A phenylalanine sits out on the helical surface of YtfE, an iron-sulfur cluster repair protein from Actinomycetes, with acidic and basic side chains nearby. Our 71-residue minibinder lays two helices across this site.

Target: MDQIAAFGTQLIEVHDWLRGELERLRQDLASGGRPADLRAHCLAFCTAVTRHHTGEDGVAFPALAERHPELRPVIAQLEEDHQLVAHLLERIESLDGSDPEAALSELDGLTAILESHFTFEERKIVAALDALDLPEWRDQRPDYLVRGGS

Starting binder: MTLSEAEFVAAALQRRLAALYDDIRETEEEIGEANSPELERELSEQLSERIQFRKFFKNFLKEVEAMRKAQ

Structure prediction before any mutation:
Amino acid sequence: MDQIAAFGTQLIEVHDWLRGELERLRQDLASGGRPADLRAHCLAFCTAVTRHHTGEDGVAFPALAERHPELRPVIAQLEEDHQLVAHLLERIESLDGSDPEAALSELDGLTAILESHFTFEERKIVAALDALDLPEWRDQRPDYLVRGGS
Amino acid sequence: MTLSEAEFVAAALQRRLAALYDDIRETEEEIGEANSPELERELSEQLSERIQFRKFFKNFLKEVEAMRKAQ
């Protein structure tokens, strides 16, 4: 029970942490700075998002789809969202930090997609987890549920 | 953007947009059934945000489709 509720809570906590990291990156870009420092910050954020989604795609989503076939269409949508996000992250990763306004423009698009994705996931997956008992989940703590690789 | 990337992005955006339309509909229903002013206000703020995202997705999809068709 606590592990299942903690999984839903941990998912929301990871999403809230990523929301905060996105805002910090936006502030850093808006304030300007050395291009290499701004580029490093962009890459760190992209790595954090990628790590979160890779953990979901590789561990959590397959387990949920096996246990709850009724969630498979939702999971497929979430996986497709991750590929769309990965495309946008690649655009951000290709920036060299010398044009912060270009990076901020890319972040605006990423923000809209990530926020829609996070709220959809939270509404569809967290509610299902709260309604179901997943004992196997309690023994698995994928990297996507651990903030920034602790 | 390559033609293959534009095709993928357009399809992904269409599906994300469809899910957002469903989420908007569900949120509107929840507002209609809200039993407190505080909950109604919270749901209305969420709805406003989702409507702004819908506008962004529709514009982005239009741009991606234009790139795809120009190929």
């Amino acid at each position: 029970m606590d592990q299942i509720a903690a999984f839903g809570t941990q998912l929301i906590e990871v999403h809230d942490w990523l929301r905060g990291e996105l805002e910090r990156l936006r502030q850093d870009l808006a304030s300007g700075g050395r291009p290499a420092d701004l580029r490093a910050h962009c890459l760190a954020f992209c790595t954090a998002v990628t790590r979160h989604h890779t953990g979901e795609d590789g561990v959590a989503f397959p387990a949920l789809a096996e246990r709850h076939p009724e969630l498979r269409p939702v999971i497929a949508q979430l996986e497709e969202d991750h590929q769309l996000v990965a495309h946008l992250l690649e655009r951000i990763e290709s920036l060299d930090g010398s044009d912060p306004e270009a990076a901020l423009s890319e972040l605006d698009g990423l923000t809209a997609i990530l926020e829609s994705h996070f709220t959809f996931e939270e509404r569809k997956i967290v509610a299902a987890l709260d309604a179901l008992d997943l004992p196997e989940w309690r023994d698995q703590r994928p990297d996507y549920l651990v903030r920034g690789g602790s | 953007m390559t033609l293959s990337e534009a095709e993928f992005v357009a399809a992904a955006l269409q599906r994300r947009l469809a899910a957002l339309y469903d989420d908007i509909r569900e949120t509107e229903e929840e507002i209609g059934e809200a039993n407190s002013p505080e909950l109604e206000r919270e749901l209305s703020e969420q709805l406003s945000e989702r409507i702004q995202f819908r506008k962004f997705f529709k514009n982005f999809l239009k741009e991606v489709e234009a790139m795809r068709k120009a190929q």

Every structure and effect here is computed rather than measured, resting on a model's assessment of the predicted interface.

Q: On the binder's second helix, F53 touches target A112 and E115, and F57 touches target A112, I113 and S116. With substitutions F53Q and F57I, would binding suffer?

A: No, predicted binding improves, and both are kept. Q53 meets target E115 and S116, while I57 retains target A112 and I113. Two rings may have crowded this patch, though the credit cannot be divided here.

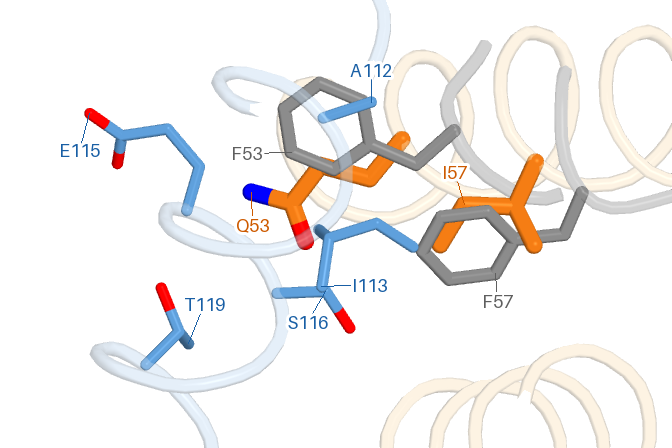
F53Q and F57I (old side chains gray, new orange) beside target A112, I113, E115 and S116 (blue). Throughout, dashed lines are the polar contacts of just the one model drawn; the text counts only contacts that most of the models share.

Q: Binder Q14 has no steady contact, and I57 rests on target A112 and I113. Do Q14E and I57F enhance affinity over the best design so far?

A: No, predicted affinity falls. E14 stays unengaged, so the restored ring is the likelier cause, despite also reaching target S116.

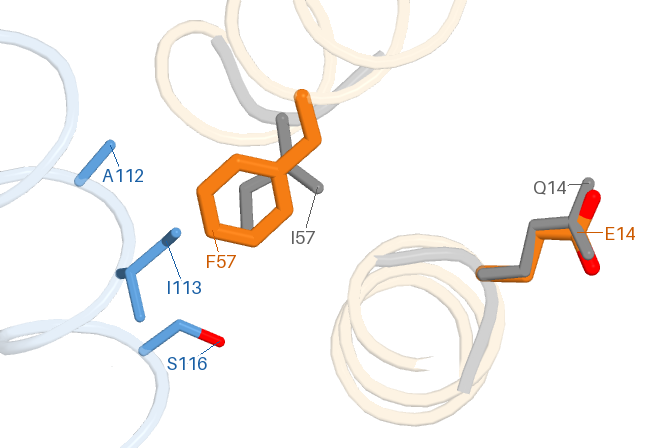
Q14E and I57F, with target A112, I113 and S116.

Q: On the first helix, binder R16 salt-bridges target D81, hydrogen-bonds to target S116 and leans on target F120. I57 covers target A112 and I113. Is R16N with I57L a gain or a loss?

A: A large predicted loss. L57 keeps those partners and N16 hydrogen-bonds to target D81 and S116, but the binder shifts. Asparagine probably lacks the necessary reach and charge.

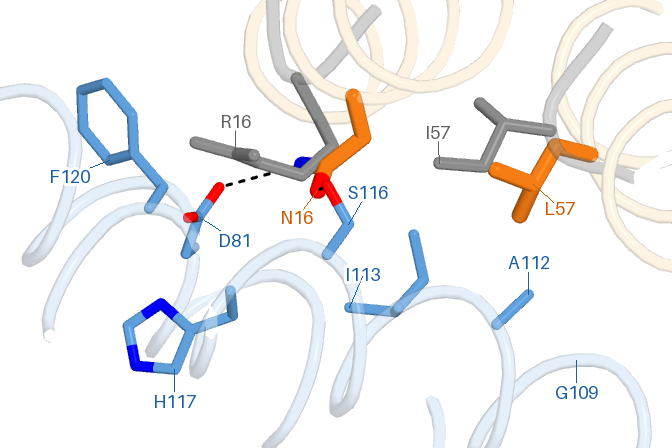
R16N and I57L, with target D81, I113, S116 and F120.

Q: Binder E5 has no steady partner, and F8 touches target Q83. Would E5A with F8I be an upgrade?

A: No, a steep predicted downgrade. The model cannot place the binder reliably, leaving no contacts to explain why.

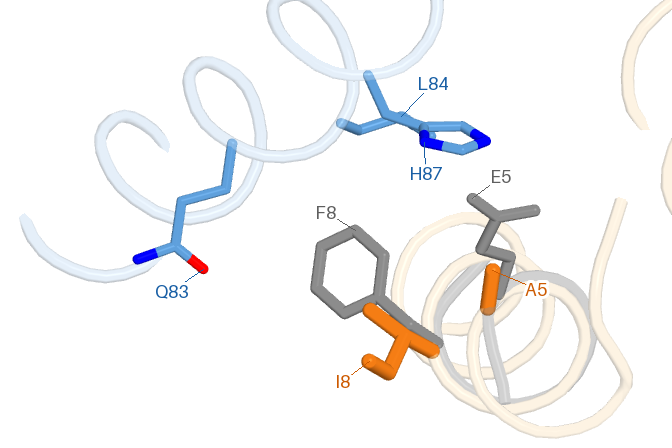
E5A and F8I, with target Q83, L84 and H87.

Q: Binder M1 grazes target H87 and R91, while R16 holds target D81, S116 and F120. Would binding suffer with M1E and R16Y?

A: Yes, predicted binding suffers badly, and no dependable arrangement emerges. A rigid, neutral ring may fit poorly in arginine's place.

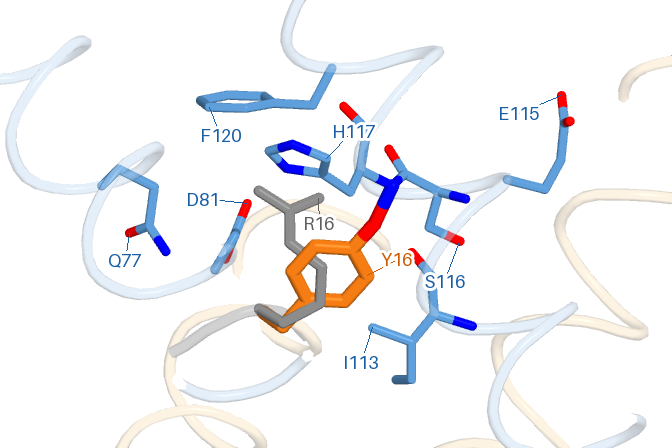
R16Y, with target D81, S116 and F120.

Q: Binder F8 touches target Q83, and E30 pairs with target R123. Do F8D and E30D enhance affinity?

A: No, modelled affinity drops. D30 preserves the salt bridge while D8 disengages, which points to the missing ring.

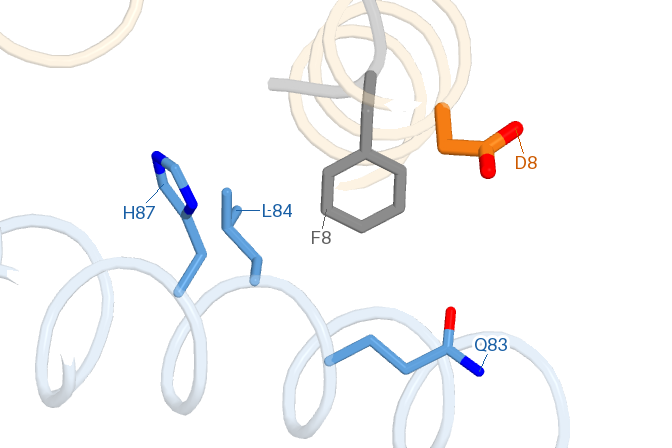
F8D, with target Q83, L84 and H87.

Q: Binder A19 sits against target F120, and L20 brushes target S116. Is A19P with L20E a gain or a loss?

A: A large predicted loss, with the binder's placement uncertain. Proline probably disrupts the first helix, though the added charge could also hurt.

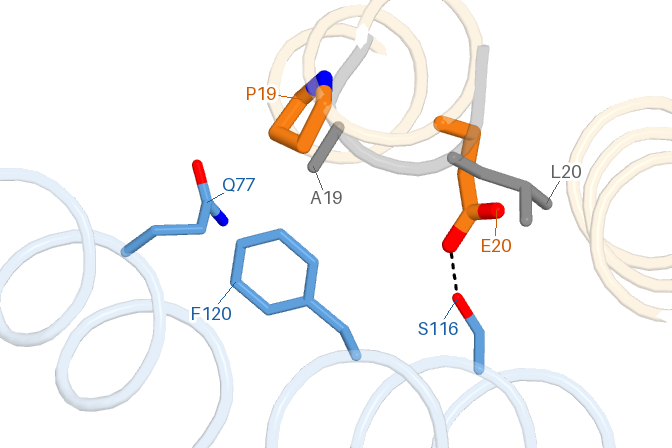
A19P and L20E, with target Q77, S116 and F120.

Q: Suppose R16M alone replaces the arginine holding target D81, S116 and F120. Is that an upgrade?

A: No, a predicted downgrade. M16 lies against target D81, I113 and S116, but packing apparently cannot replace the salt bridge and hydrogen bonds.

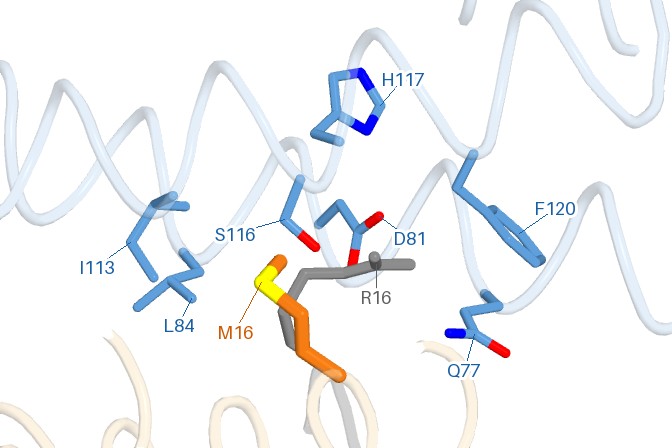
R16M, with target D81, I113, S116 and F120.

Q: Binder I57 rests on target A112 and I113. Would binding suffer with I57F alone?

A: Yes, predicted binding suffers. F57 reaches target S116, while binder R16 loses its packing and backbone hydrogen bond there. This isolates isoleucine's advantage and suggests the ring crowds the arginine.

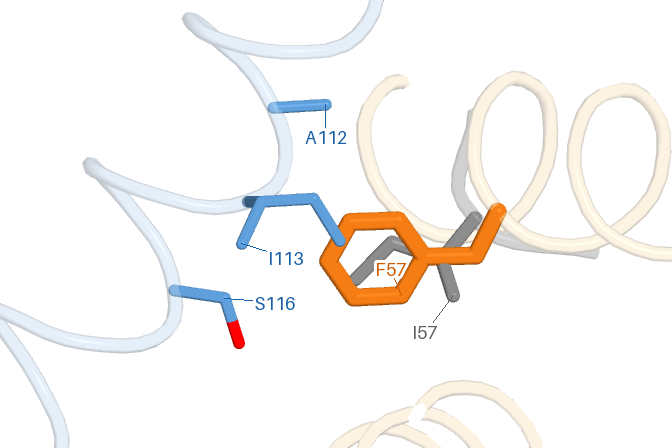
I57F, with target A112, I113 and S116.

Q: Binder F8 touches target Q83, and R50 sits near the like-charged target R123. Do F8R and R50N enhance affinity?

A: No, computed affinity declines. N50 skims target T119, and R8 finds no steady partner. Losing the ring seemingly outweighs any relief from repulsion.

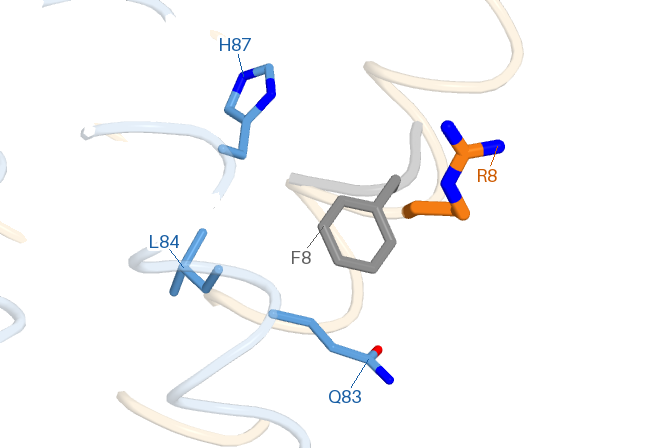
F8R, with target Q83, L84 and H87.

Q: Binder D23 lies on target F120, and R50 still neighbors target R123. Is D23L with R50M a gain or a loss?

A: A large predicted gain, and both carry forward. L23 contacts target T119, F120 and R123, and M50 meets target T119. Better nonpolar packing and less repulsion may both contribute. Farther away, binder E5 now pairs with target R91.

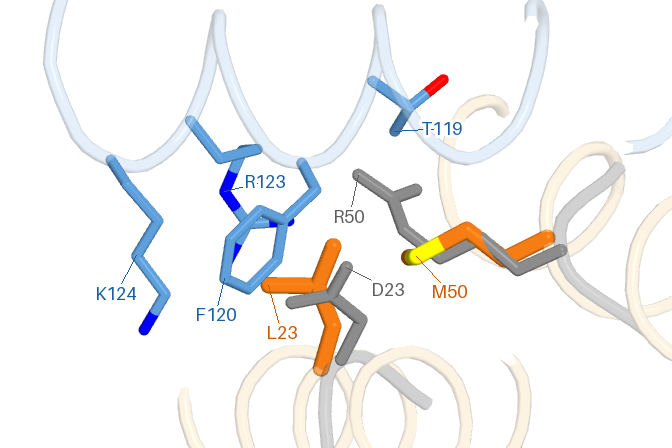
D23L and R50M, with target T119, F120 and R123.

Q: Binder F8 now spans target Q83, L84 and H87, and R15 salt-bridges target E80. Would F8E with R15F be an upgrade?

A: No, a severe predicted downgrade. E8 only grazes target H87, and F15 touches target Q77 and E80 without a salt bridge. Either loss could matter.

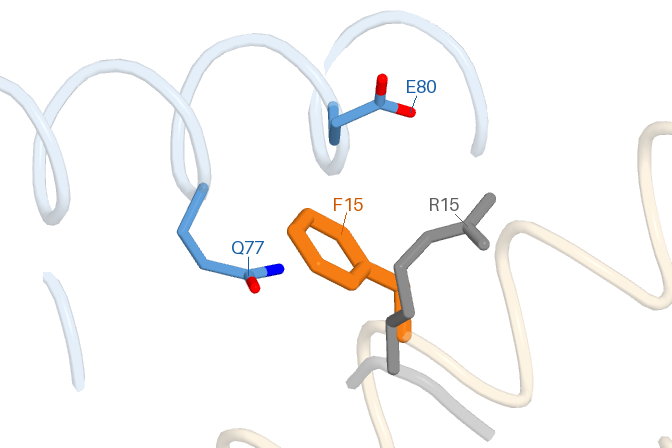
R15F, with target Q77 and E80.

Q: Binder M1 brushes target R91, and L23 covers target T119, F120 and R123. Would binding suffer with M1D and L23V?

A: No, predicted binding holds about steady, though the candidate is not kept. D1 has no steady contact, while V23 retains target F120 and R123, suggesting a smaller hydrophobic side chain suffices.

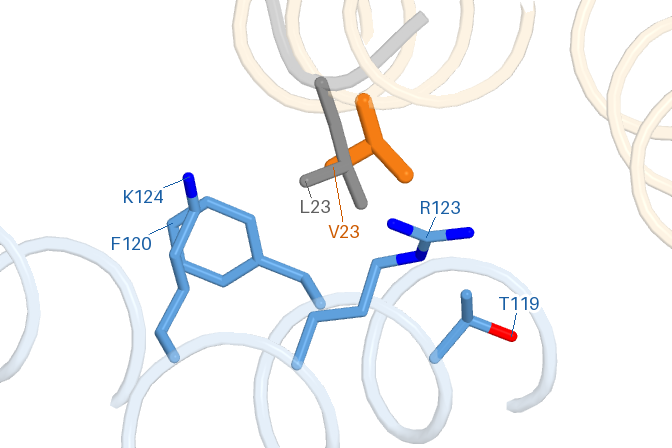
L23V, with target T119, F120 and R123.

Q: Binder F8 spans target Q83, L84 and H87, while F56 skims target A112. Do F8K and F56Y enhance affinity?

A: No, predicted affinity weakens. Y56 settles on target A112, but K8 disengages and binder E5 loses its salt bridge. Charge again seems a poor replacement for the ring.

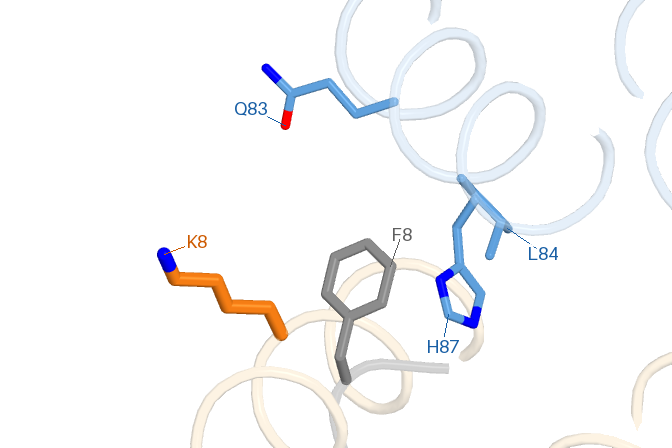
F8K, with target Q83, L84 and H87.

Q: Binder M1 grazes target R91, and R16 holds target D81, S116 and F120. Is M1E with R16N a gain or a loss?

A: A predicted loss. E1 has no steady partner. N16 hydrogen-bonds to target D81 and S116, but giving up the salt bridge and packing is the likely cost.

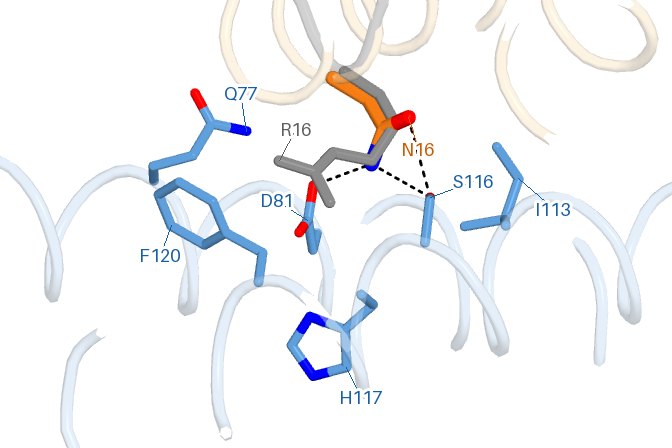
R16N, with target D81, S116 and F120.

Q: Suppose those same residues, with the same contacts, instead take M1N and R16L. Is that an upgrade?

A: No, a large predicted downgrade. N1 is unengaged, and L16 touches target I113 and S116. Leucine offers target D81 no polar partner, which probably hurts.

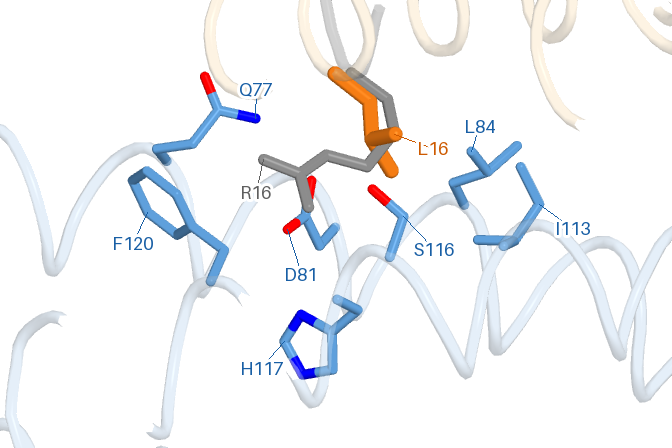
R16L, with target D81, I113 and S116.

Q: Binder L20 makes only glancing contact with target S116. Would binding suffer with L20A?

A: No, predicted binding improves greatly, and the substitution stays. A20 still just brushes target S116, while binder I57 trades target A112 and I113 for that serine. Less bulk may let the helices settle, though the contacts don't clearly explain the gain.

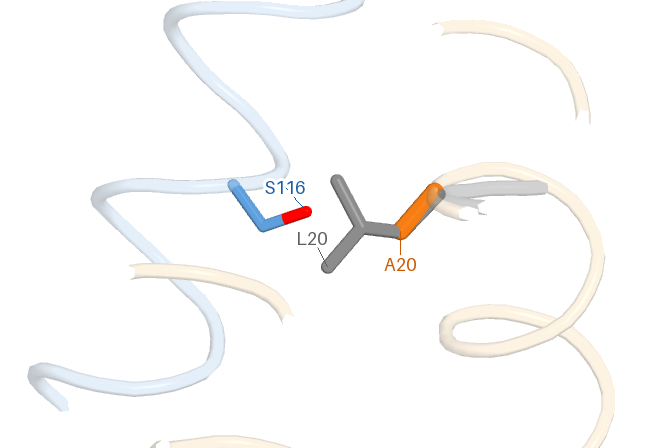
L20A, with target S116.

Q: Binder E5 hydrogen-bonds to target H87 and salt-bridges target R91. Does E5K enhance affinity over the best design so far?

A: No, modelled affinity diminishes. K5 pairs with target E90 instead, apparently an inadequate trade.

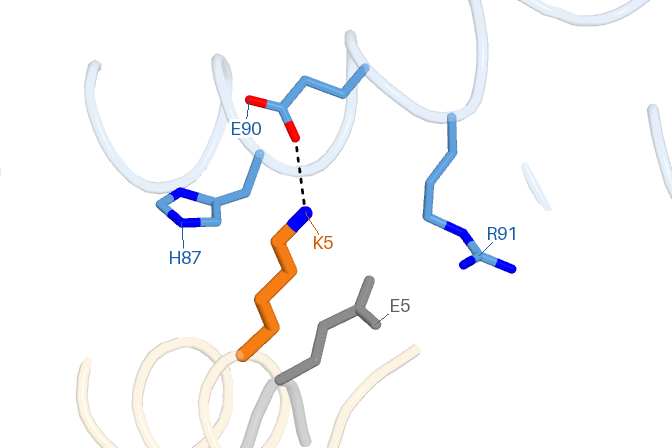
E5K, with target H87, E90 and R91.

Q: Binder E5 holds target H87 and R91, and T27 hydrogen-bonds to target R123. Is E5Q with T27V a gain or a loss?

A: A large predicted loss. Q5 merely rests on target H87, and V27 hardly reaches target R123. Losing polar links at both ends of the helix is the likely reason.

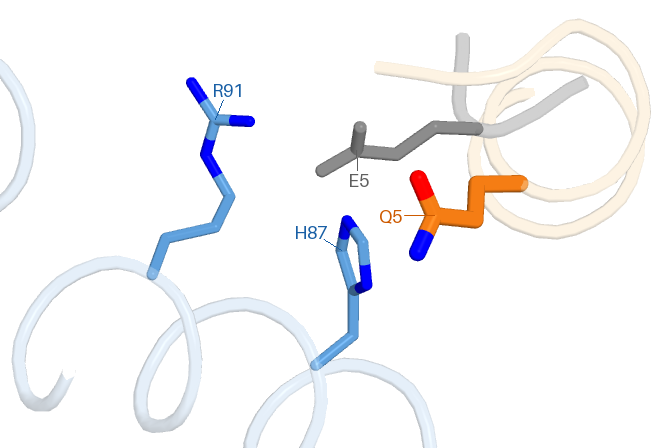
E5Q, with target H87 and R91.

The best design overall carries L20A, D23L, R50M, F53Q and F57I, and is predicted to bind far better than the start.

Final binder: MTLSEAEFVAAALQRRLAAAYDLIRETEEEIGEANSPELERELSEQLSEMIQQRKFIKNFLKEVEAMRKAQ

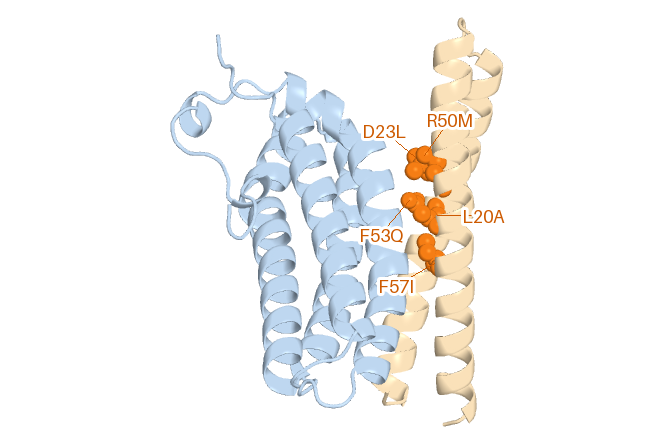
The final complex, with the target pale blue, the binder pale orange and changed side chains as orange spheres.

So what does this target want? The predictions favor binder R16, whose reach and charge connect target D81, S116 and F120, and an aromatic F8 across target Q83, L84 and H87. They favor leucine or valine at binder position 23 against target F120, with a neutral M50 nearby. At the edges, the best model pairs binder E5 with target R91, binder R15 with target E80, and binder T27 and E30 with target R123.

Near target S116, the predictions prefer less bulk: alanine over leucine at binder position 20, and isoleucine over phenylalanine at 57. They disfavor candidates that replace binder R16, put a charge at position 8, reverse the charge at 5 or bring proline into the middle of the first helix.